# Shaping a minibinder against a DUF86 domain-containing protein

The target was a DUF86 domain-containing protein from Candidatus Uhrbacteria: MENDELYRAHIIEAIERIERFTVGMDYEHFRDDDKTIAAVVRQFEIIGEAVKSLSIEFTRRYPSIPWQSIAGMRDKLIHQYFGVDVREVWHSATVDIPKLKKTLTGE

The starting binder was: DSEVEFYFDEVARSFRNIYRAYRRGTGISKDAFRFLLSAASDFEEAYDSEEVARALSYLEEAESLLESGGSPDDILDVIWDAFLLLSDILERSQ

Computed backbone of the complex, before any changes:
């Protein structure tokens, strides 16, 4: 309830940080920038923790959002960051995250 | 600041080398881990905070797991937690 709006605000703030970190980048630049990749991954972890704290009432209002996948992102992020799938981190940051923001803000 | 970024780059490079060696099936090298721990200790001396101290504590736990023959997945998981703490410090230094 009241805490749901705090966690929603934290999610939006983390998304806005991801947008700022990736502005003006392409994938080729991103994949070799460990500092930027780590910053983006940190925001995904923050989003995952905030999602875990949302009430079931809140998450039921947005059934199109894959809440469990977002909450369980940790193992994927380790492999994606240091593995061959940095492209999946890039896709999440530039495609999936804007969709999440649009859904949560009604924009 | 540039000193925090320098030591973060050293930690990130060290962890990347450890992870890549694990993926190639060579296991987790004790020498590579000692370099990682040394880089994190330099970070702590340059930027003394509760979060850096906690990151070092995680790395010491990972070292204990490595020396006792613990699972590589568990070791990497603990290193990851330390890495994310250090990345949060770097983000705030911007």
């Amino acid at each position: 309830m009241e805490n749901d709006e705090l966690y929603r605000a934290h999610i939006i703030e983390a998304i806005e940080r991801i947008e700022r970190f990736t502005v003006g980048m392409d994938y080729e630049h991103f994949r070799d920038d460990d500092k930027t990749i780590a910053a983006v991954v940190r925001q995904f972890e923050i989003i995952g923790e905030a999602v875990k704290s949302l009430s079931i009432e809140f998450t039921r209002r947005y059934p199109s959002i894959p809440w469990q996948s977002i909450a369980g992102m940790r193992d994927k992020l380790i492999h994606q960051y240091f593995g061959v799938d940095v492209r999946e981190v890039w896709h999440s940051a530039t495609v999936d995250i804007p969709k999440l923001k649009k859904t949560l803000t009604g924009e | 600041d540039s000193e925090v970024e320098f030591y973060f780059d050293e930690v990130a490079r060290s962890f990347r080398n450890i992870y890549r060696a694990y993926r190639r099936g060579t296991g987790i090298s004790k020498d590579a881990f000692r370099f990682l721990l040394s880089a994190a200790s330099d970070f702590e001396e340059a930027y003394d905070s509760e979060e850096v101290a906690r990151a070092l504590s995680y790395l010491e736990e990972a070292e204990s797991l490595l020396e006792s023959g613990g699972s590589p997945d568990d070791i990497l998981d603990v290193i990851w937690d330390a890495f994310l703490l250090l990345s949060d410090i770097l983000e705030r230094s911007q």

All structures and outcomes here were computed rather than measured, and real binding may differ.

## The aromatic core and its polar rim

The first variant combined p.Glu5Asp, p.Arg16Lys and p.Trp80Phe. The binder's Glu5 and Arg16 had formed salt bridges with target Lys35 and Asp34, respectively, while its Trp80 lay against target Val41, Leu77, Ile78, Tyr81 and Phe82 and hydrogen-bonded to Glu45. Owing to these changes, the predicted complex weakened. No reliable pose emerged, leaving the cause open.

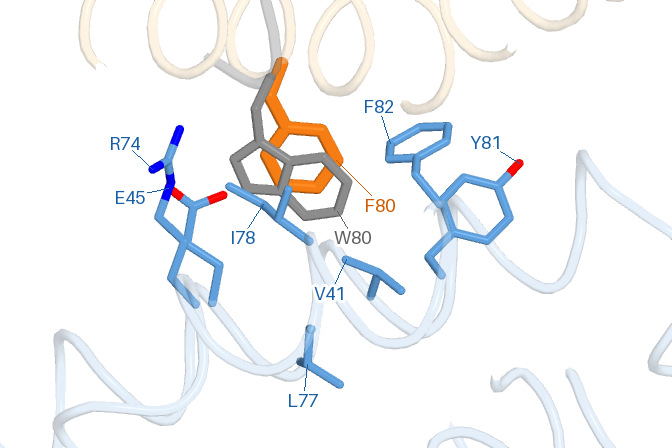
p.Trp80Phe near target Val41, Ile78 and Phe82, with the old side chain gray, the new one orange and target residues blue. The close-ups each come from a single predicted structure, whose polar contacts are dashed; the text follows the consensus of the predictions, so the two can differ.

Next came p.Ala12Ser, p.Arg16Lys and p.Ser87Ile, again on the starting binder, whose Ala12 and Ser87 only grazed target Phe82 and Ala38. With these, the binder likely ranked above the start, and it became the best design so far. Its Lys16 lost the salt bridge, but its Ile87 settled against target Ala38 and Arg42, plausibly burying more nonpolar surface than serine could.

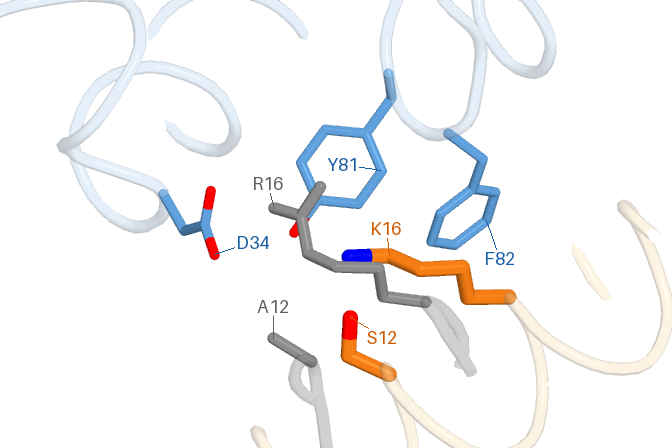
p.Arg16Lys and p.Ala12Ser beside target Asp34, Tyr81 and Phe82.

The changes p.Tyr19Leu, p.Arg23Asp and p.Asp81Trp replaced two hydrogen-bond partners of target His79 and a salt-bridge partner of target Arg74. This variant showed greatly reduced predicted binding. It could not be placed reliably, perhaps because several polar links vanished together.

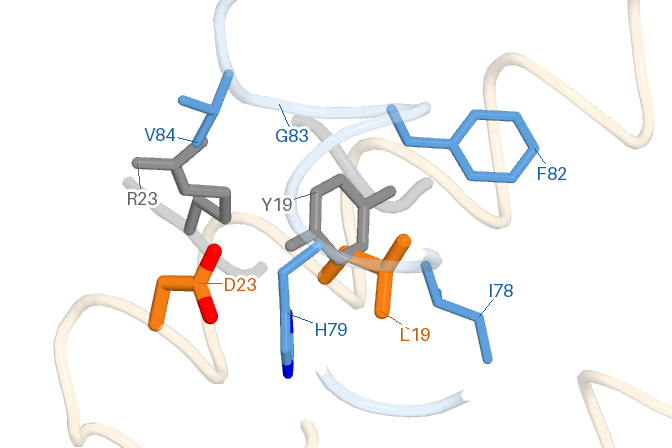
p.Tyr19Leu and p.Arg23Asp near target His79 and Phe82.

Three binder rings resting on target Phe82 were replaced in p.Phe15Val, p.Tyr19Trp and p.Phe83Trp. In short, binding was likely worse. Binder Trp19 hydrogen-bonded to the backbone of target Ile78 instead of to His79, binder Trp83 traded target Tyr81 for Ala38, and binder Val15 scarcely reached Phe82. The rearranged side chains may have fitted less closely.

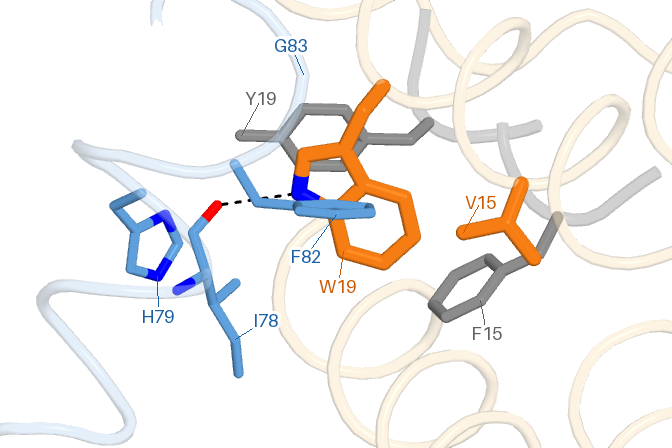
p.Tyr19Trp and p.Phe15Val around target Ile78, His79 and Phe82.

In p.Lys16Arg, p.Phe83Asp and p.Leu90Ile, the first two positions had touched target Phe82 and the third had brushed target Lys35. For predicted binding, this was a large step backward. No dependable pose remained; a carboxylate facing aromatic rings would probably be costly to strip of water.

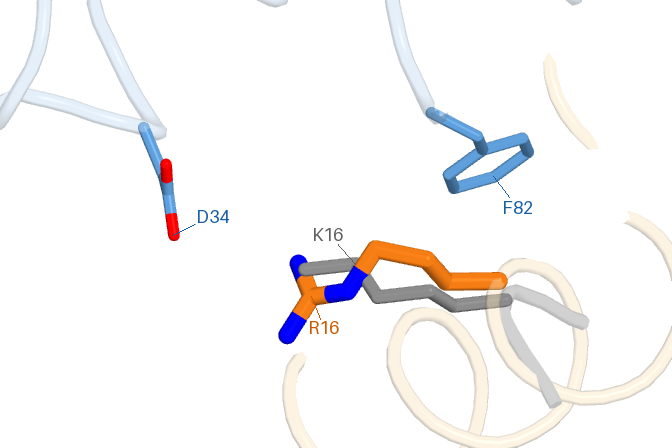
p.Lys16Arg, laid onto the earlier design's pose, near target Asp34 and Phe82.

Then came p.Phe8Trp, p.Tyr19Ala and p.Leu76Tyr. Binder Tyr19 had leaned on target Ile78, His79 and Phe82, while the other two skimmed target Tyr81 and Ile78. Introducing these changes was expected to lower binding sharply. The pose became uncertain, possibly because alanine supplied neither tyrosine's ring nor its hydroxyl.

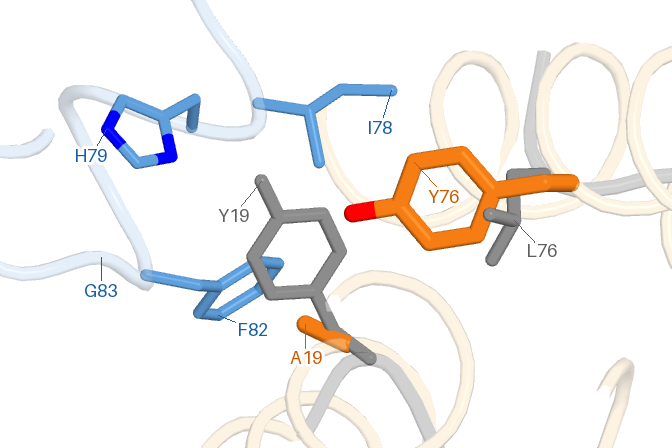
p.Tyr19Ala and p.Leu76Tyr, overlaid on the earlier pose, near target Ile78 and His79.

The set p.Lys16Val, p.Trp80Ile and p.Gln94Tyr altered a contact with target Phe82, the ring on the patch around target Ile78, and a hydrogen bond to target Lys35. The modelled complex weakened greatly as a result. It had no trustworthy pose, and branched isoleucine may have been a poor substitute for a flat ring.

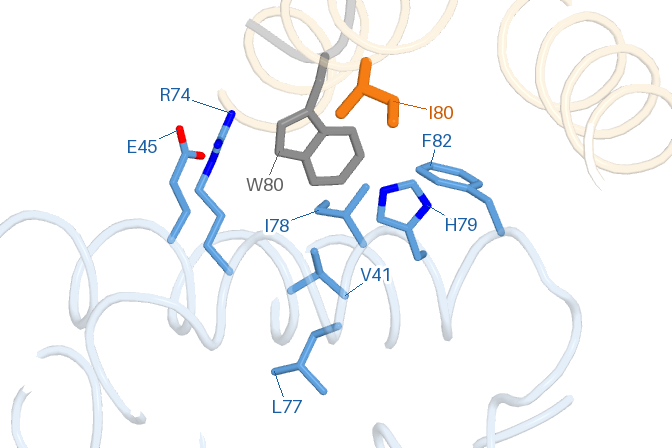
p.Trp80Ile among target Val41, Leu77, Ile78 and Phe82.

## Around the target's Arg42 and Lys35

Binder Leu84 had lain across target Arg42 and Glu45. The change p.Leu84Tyr came with p.Ser12Trp and p.Leu76Ile, at positions lightly touching target Tyr81 and Ile78. With these, the binder likely ranked far below the best design so far. Its placement was unresolved, and crowding by two added rings was one possible cause.

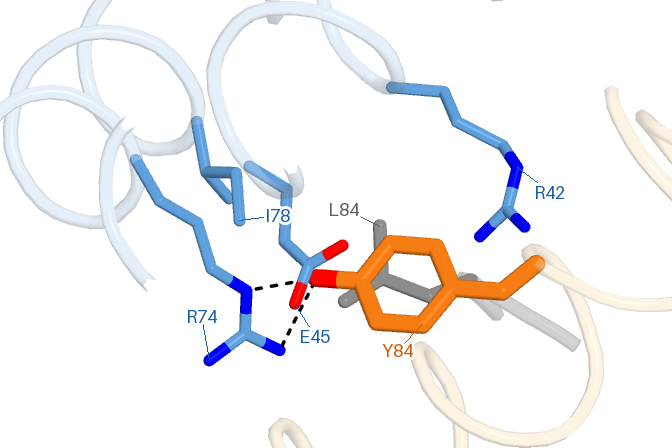
p.Leu84Tyr beside target Arg42 and Glu45.

The changes p.Phe15Glu, p.Asp81Ser and p.Ile87Leu affected, in turn, contacts with the target's Phe82, its Arg74, and its Ala38 and Arg42. The variant showed much poorer predicted binding. No clear pose formed; a charge beside Phe82, a missing salt bridge or leucine's different branching could each have contributed.

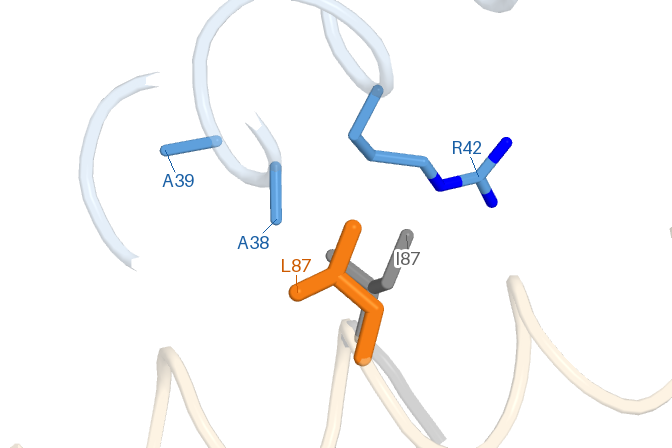
p.Ile87Leu, overlaid on the earlier pose, near target Ala38, Ala39 and Arg42.

Next, p.Arg23Val, p.Leu84Gln and p.Asp88Glu altered the binder's hydrogen bond to target His79 and both its packing and its salt bridge at target Arg42. Put briefly, binding was likely worse. Binder Glu88 kept the bridge and binder Gln84 hydrogen-bonded to Arg42, but binder Val23 lost touch. The new bond perhaps failed to repay what was given up.

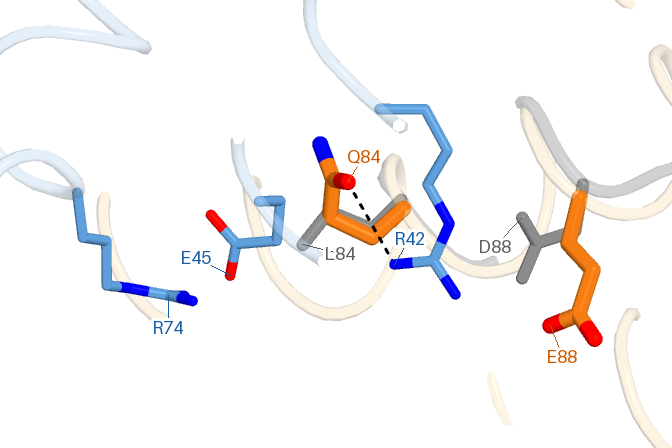
p.Leu84Gln and p.Asp88Glu facing target Arg42 and Glu45.

In p.Glu5Lys, p.Ser12His and p.Glu91Ser, the old residues had respectively paired with target Lys35, grazed target Tyr81 and Phe82, and rested on target Ala39. In terms of computed binding, this was a major setback. The pose was unreliable, and repulsion between the new lysine and Lys35 was a plausible contributor.

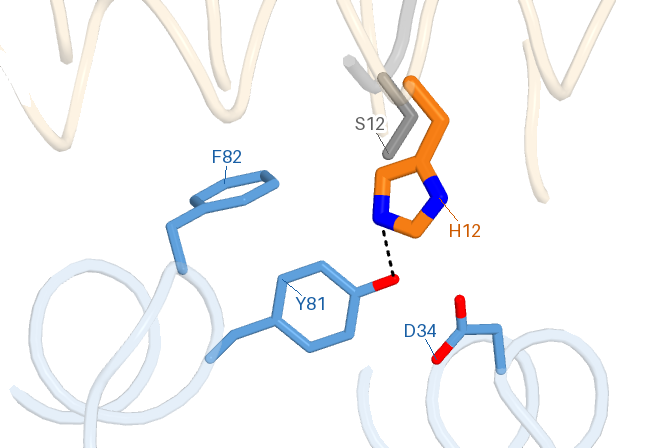
p.Ser12His near target Asp34, Tyr81 and Phe82.

The changes p.Phe15Tyr, p.Trp80Tyr and p.Asp88Tyr put tyrosines where the binder had met the target's Phe82, Ile78 patch and Arg42. Introducing them was predicted to lower binding steeply. No convincing pose survived, perhaps because hydroxyls faced nonpolar surface while Arg42 lost its acidic partner.

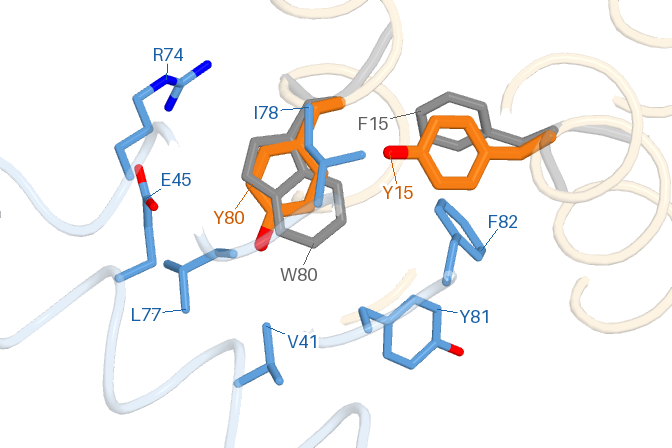
p.Trp80Tyr and p.Phe15Tyr, overlaid on the earlier pose, near target Ile78, Tyr81 and Phe82.

## From the target's Ala39 to its Arg74

Another variant carried p.Ser2Ala, p.Phe15Gly and p.Glu91Val. Binder Ser2 had made no lasting contact, while the other two lay against target Phe82 and Ala39. Owing to these changes, the predicted complex strengthened, and all three were kept. Binder Val91 stayed on Ala39, plausibly a better nonpolar match, and binder Ser12 gained a hydrogen bond to target Tyr81. Binder Gly15 hardly reached Phe82, so that position's ring appeared dispensable.

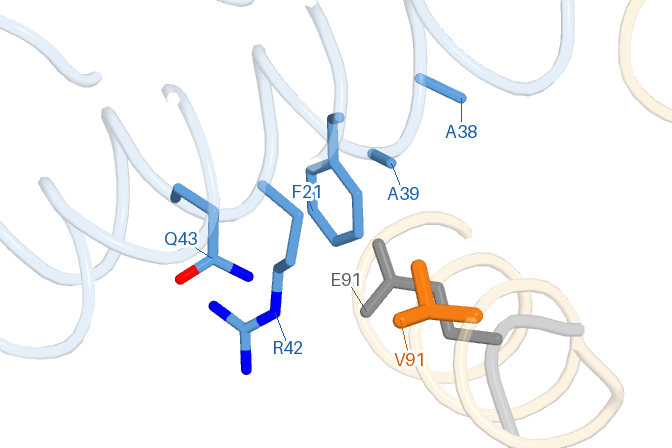
p.Glu91Val near target Phe21, Ala39 and Arg42.

Then p.Trp80Ser, p.Ile87Glu and p.Asp88Asn replaced the ring on the target's Ile78 patch, the cover over target Ala38 and the charge paired with target Arg42. With these, the binder likely fell far below the best design so far. It lacked a credible pose, consistent with losing both nonpolar bulk and a salt bridge.

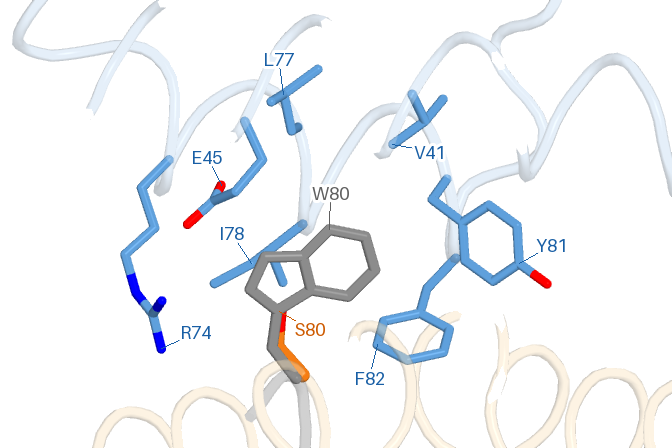
p.Trp80Ser, overlaid on the earlier pose, among target Val41, Ile78 and Tyr81.

The next changes were p.Glu45Ala, p.Asp77Ser and p.Trp80Phe. The binder's own Glu45 had no stable target contact, its Asp77 paired with target Arg74, and its Trp80 covered the Ile78 patch while hydrogen-bonding to the target's Glu45. This variant showed improved predicted binding and became the best design so far. Binder Ser77 hydrogen-bonded to Arg74, and binder Phe80 gave up tryptophan's hydrogen bond but added target Leu77 to its contacts. Binder Tyr22 and Leu76 also gained packing, suggesting a closer fit. Since p.Trp80Phe had appeared in the unfavorable first variant too, the accompanying residues probably mattered.

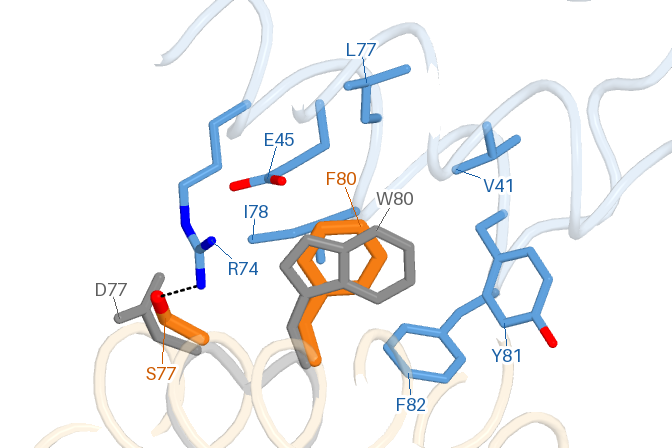
p.Trp80Phe and p.Asp77Ser near target Arg74, Leu77, Ile78 and Phe82.

## Beside the target's Tyr81 and Phe82

Binder Phe83 had nestled against target Tyr81 and Phe82. The change p.Phe83Leu came with p.Asp1Ser and p.Ser49Thr, both at loop positions without lasting contacts. The upshot was likely worse binding. Binder Leu83 kept both partners, but contacts shifted elsewhere, with binder Tyr22 and Leu76 leaving target His79 and Ile78. The ring may have helped to seat the binder.

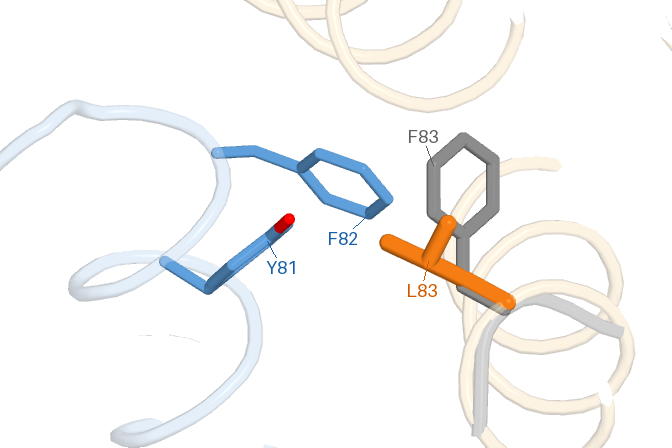
p.Phe83Leu against target Tyr81 and Phe82.

The same p.Phe83Leu was then combined with p.Glu10Ile and p.Gly70Asp, also at positions without regular target contact. For predicted binding, this was a long step backward. The pose was undetermined, and the contacts did not explain the larger drop.

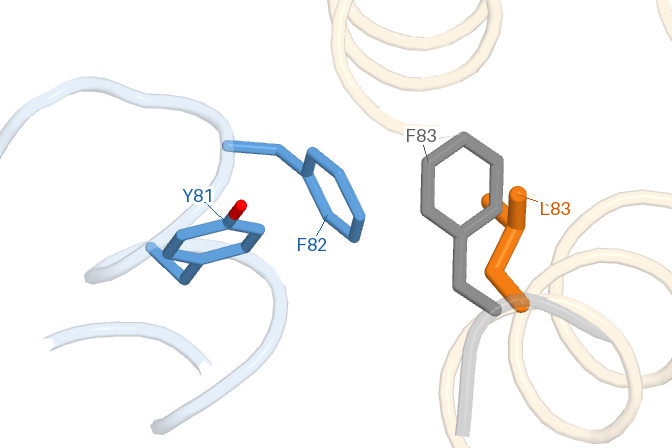
p.Phe83Leu in this variant, beside target Tyr81 and Phe82.

The changes p.Glu5Asp, p.Phe83Arg and p.Asp88Ala altered that same ring and the binder's salt-bridge partners for target Lys35 and Arg42. Introducing them was expected to lower binding severely. No firm pose emerged, possibly reflecting a charge in the nonpolar core and an unpaired Arg42.

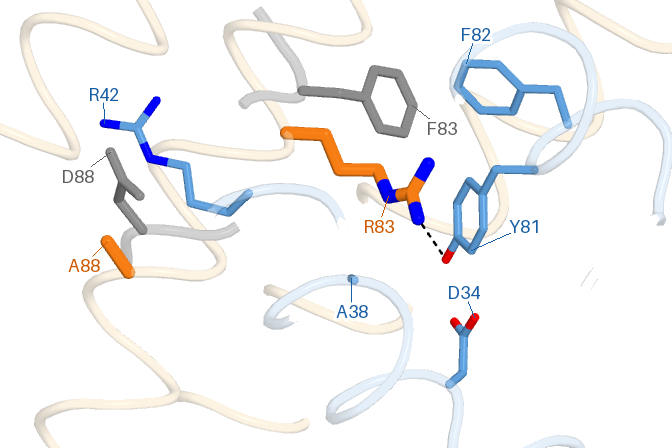
p.Phe83Arg and p.Asp88Ala near target Arg42, Tyr81 and Phe82.

In p.Asp1Ser, p.Phe8Tyr and p.Tyr19Phe, the first position had no steady partner, the second had brushed target Ala38 and Tyr81, and the third had hydrogen-bonded to target His79. Owing to these changes, the modelled complex weakened greatly. Binder Tyr8 met target Lys35, while binder Phe19 retained target Phe82 but lost His79 and Gly83. This suggested a role for the missing hydroxyl, although it was not tested alone.

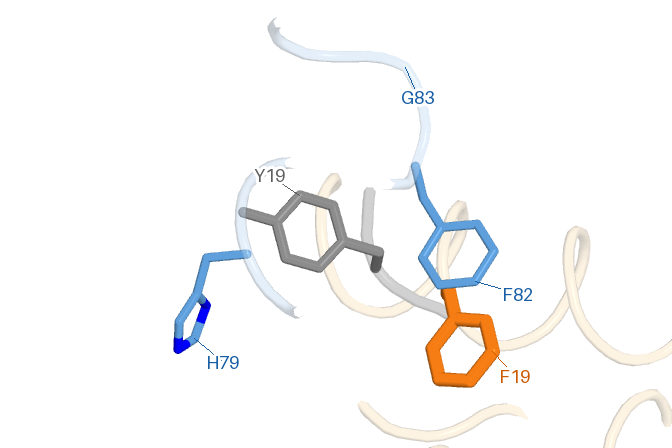
p.Tyr19Phe beside target His79, Phe82 and Gly83.

## The whole interface

The best design overall carried p.Ser2Ala, p.Ala12Ser, p.Phe15Gly, p.Arg16Lys, p.Glu45Ala, p.Asp77Ser, p.Trp80Phe, p.Ser87Ile and p.Glu91Val. It had a confidently modelled interface and was predicted to bind far better than the start.

Its sequence was: DAEVEFYFDEVSRSGKNIYRAYRRGTGISKDAFRFLLSAASDFEAAYDSEEVARALSYLEEAESLLESGGSPDDILSVIFDAFLLLIDILVRSQ

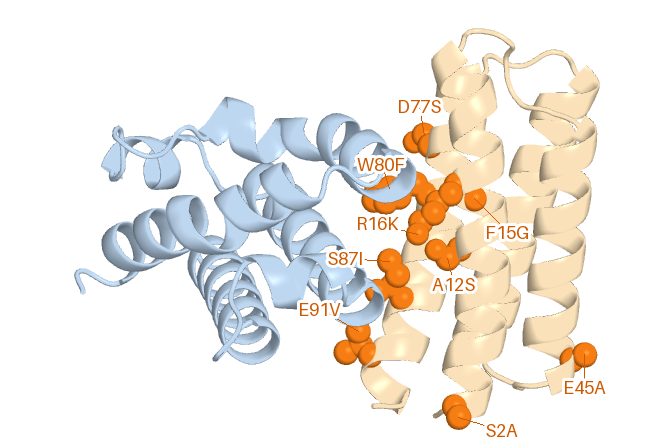
The final complex, with the target pale blue, the binder pale orange and side chains that differ from the start as orange spheres.

The predictions favored a nonpolar core on the binder's fourth helix: phenylalanines at 80 and 83 against the target's Ile78, Tyr81 and Phe82 patch, followed by Leu84, Ile87 and Val91 along the target helix bearing Ala38, Ala39 and Arg42. Around that core they favored matched polar partners, with binder Tyr19 meeting target His79, binder Ser77 and Asp81 meeting target Arg74, binder Asp88 meeting target Arg42, and binder Glu5 meeting target Lys35.

Because changes always came in groups, the lessons for single positions remained inferences. The predictions argued against placing charges at binder positions 15, 83 or 87, removing the ring at 80 or 83, replacing Tyr19, or giving up the acids at 5, 81 and 88. Fit appeared to matter more than bulk, since the favored binder had glycine at 15 and phenylalanine rather than tryptophan at 80.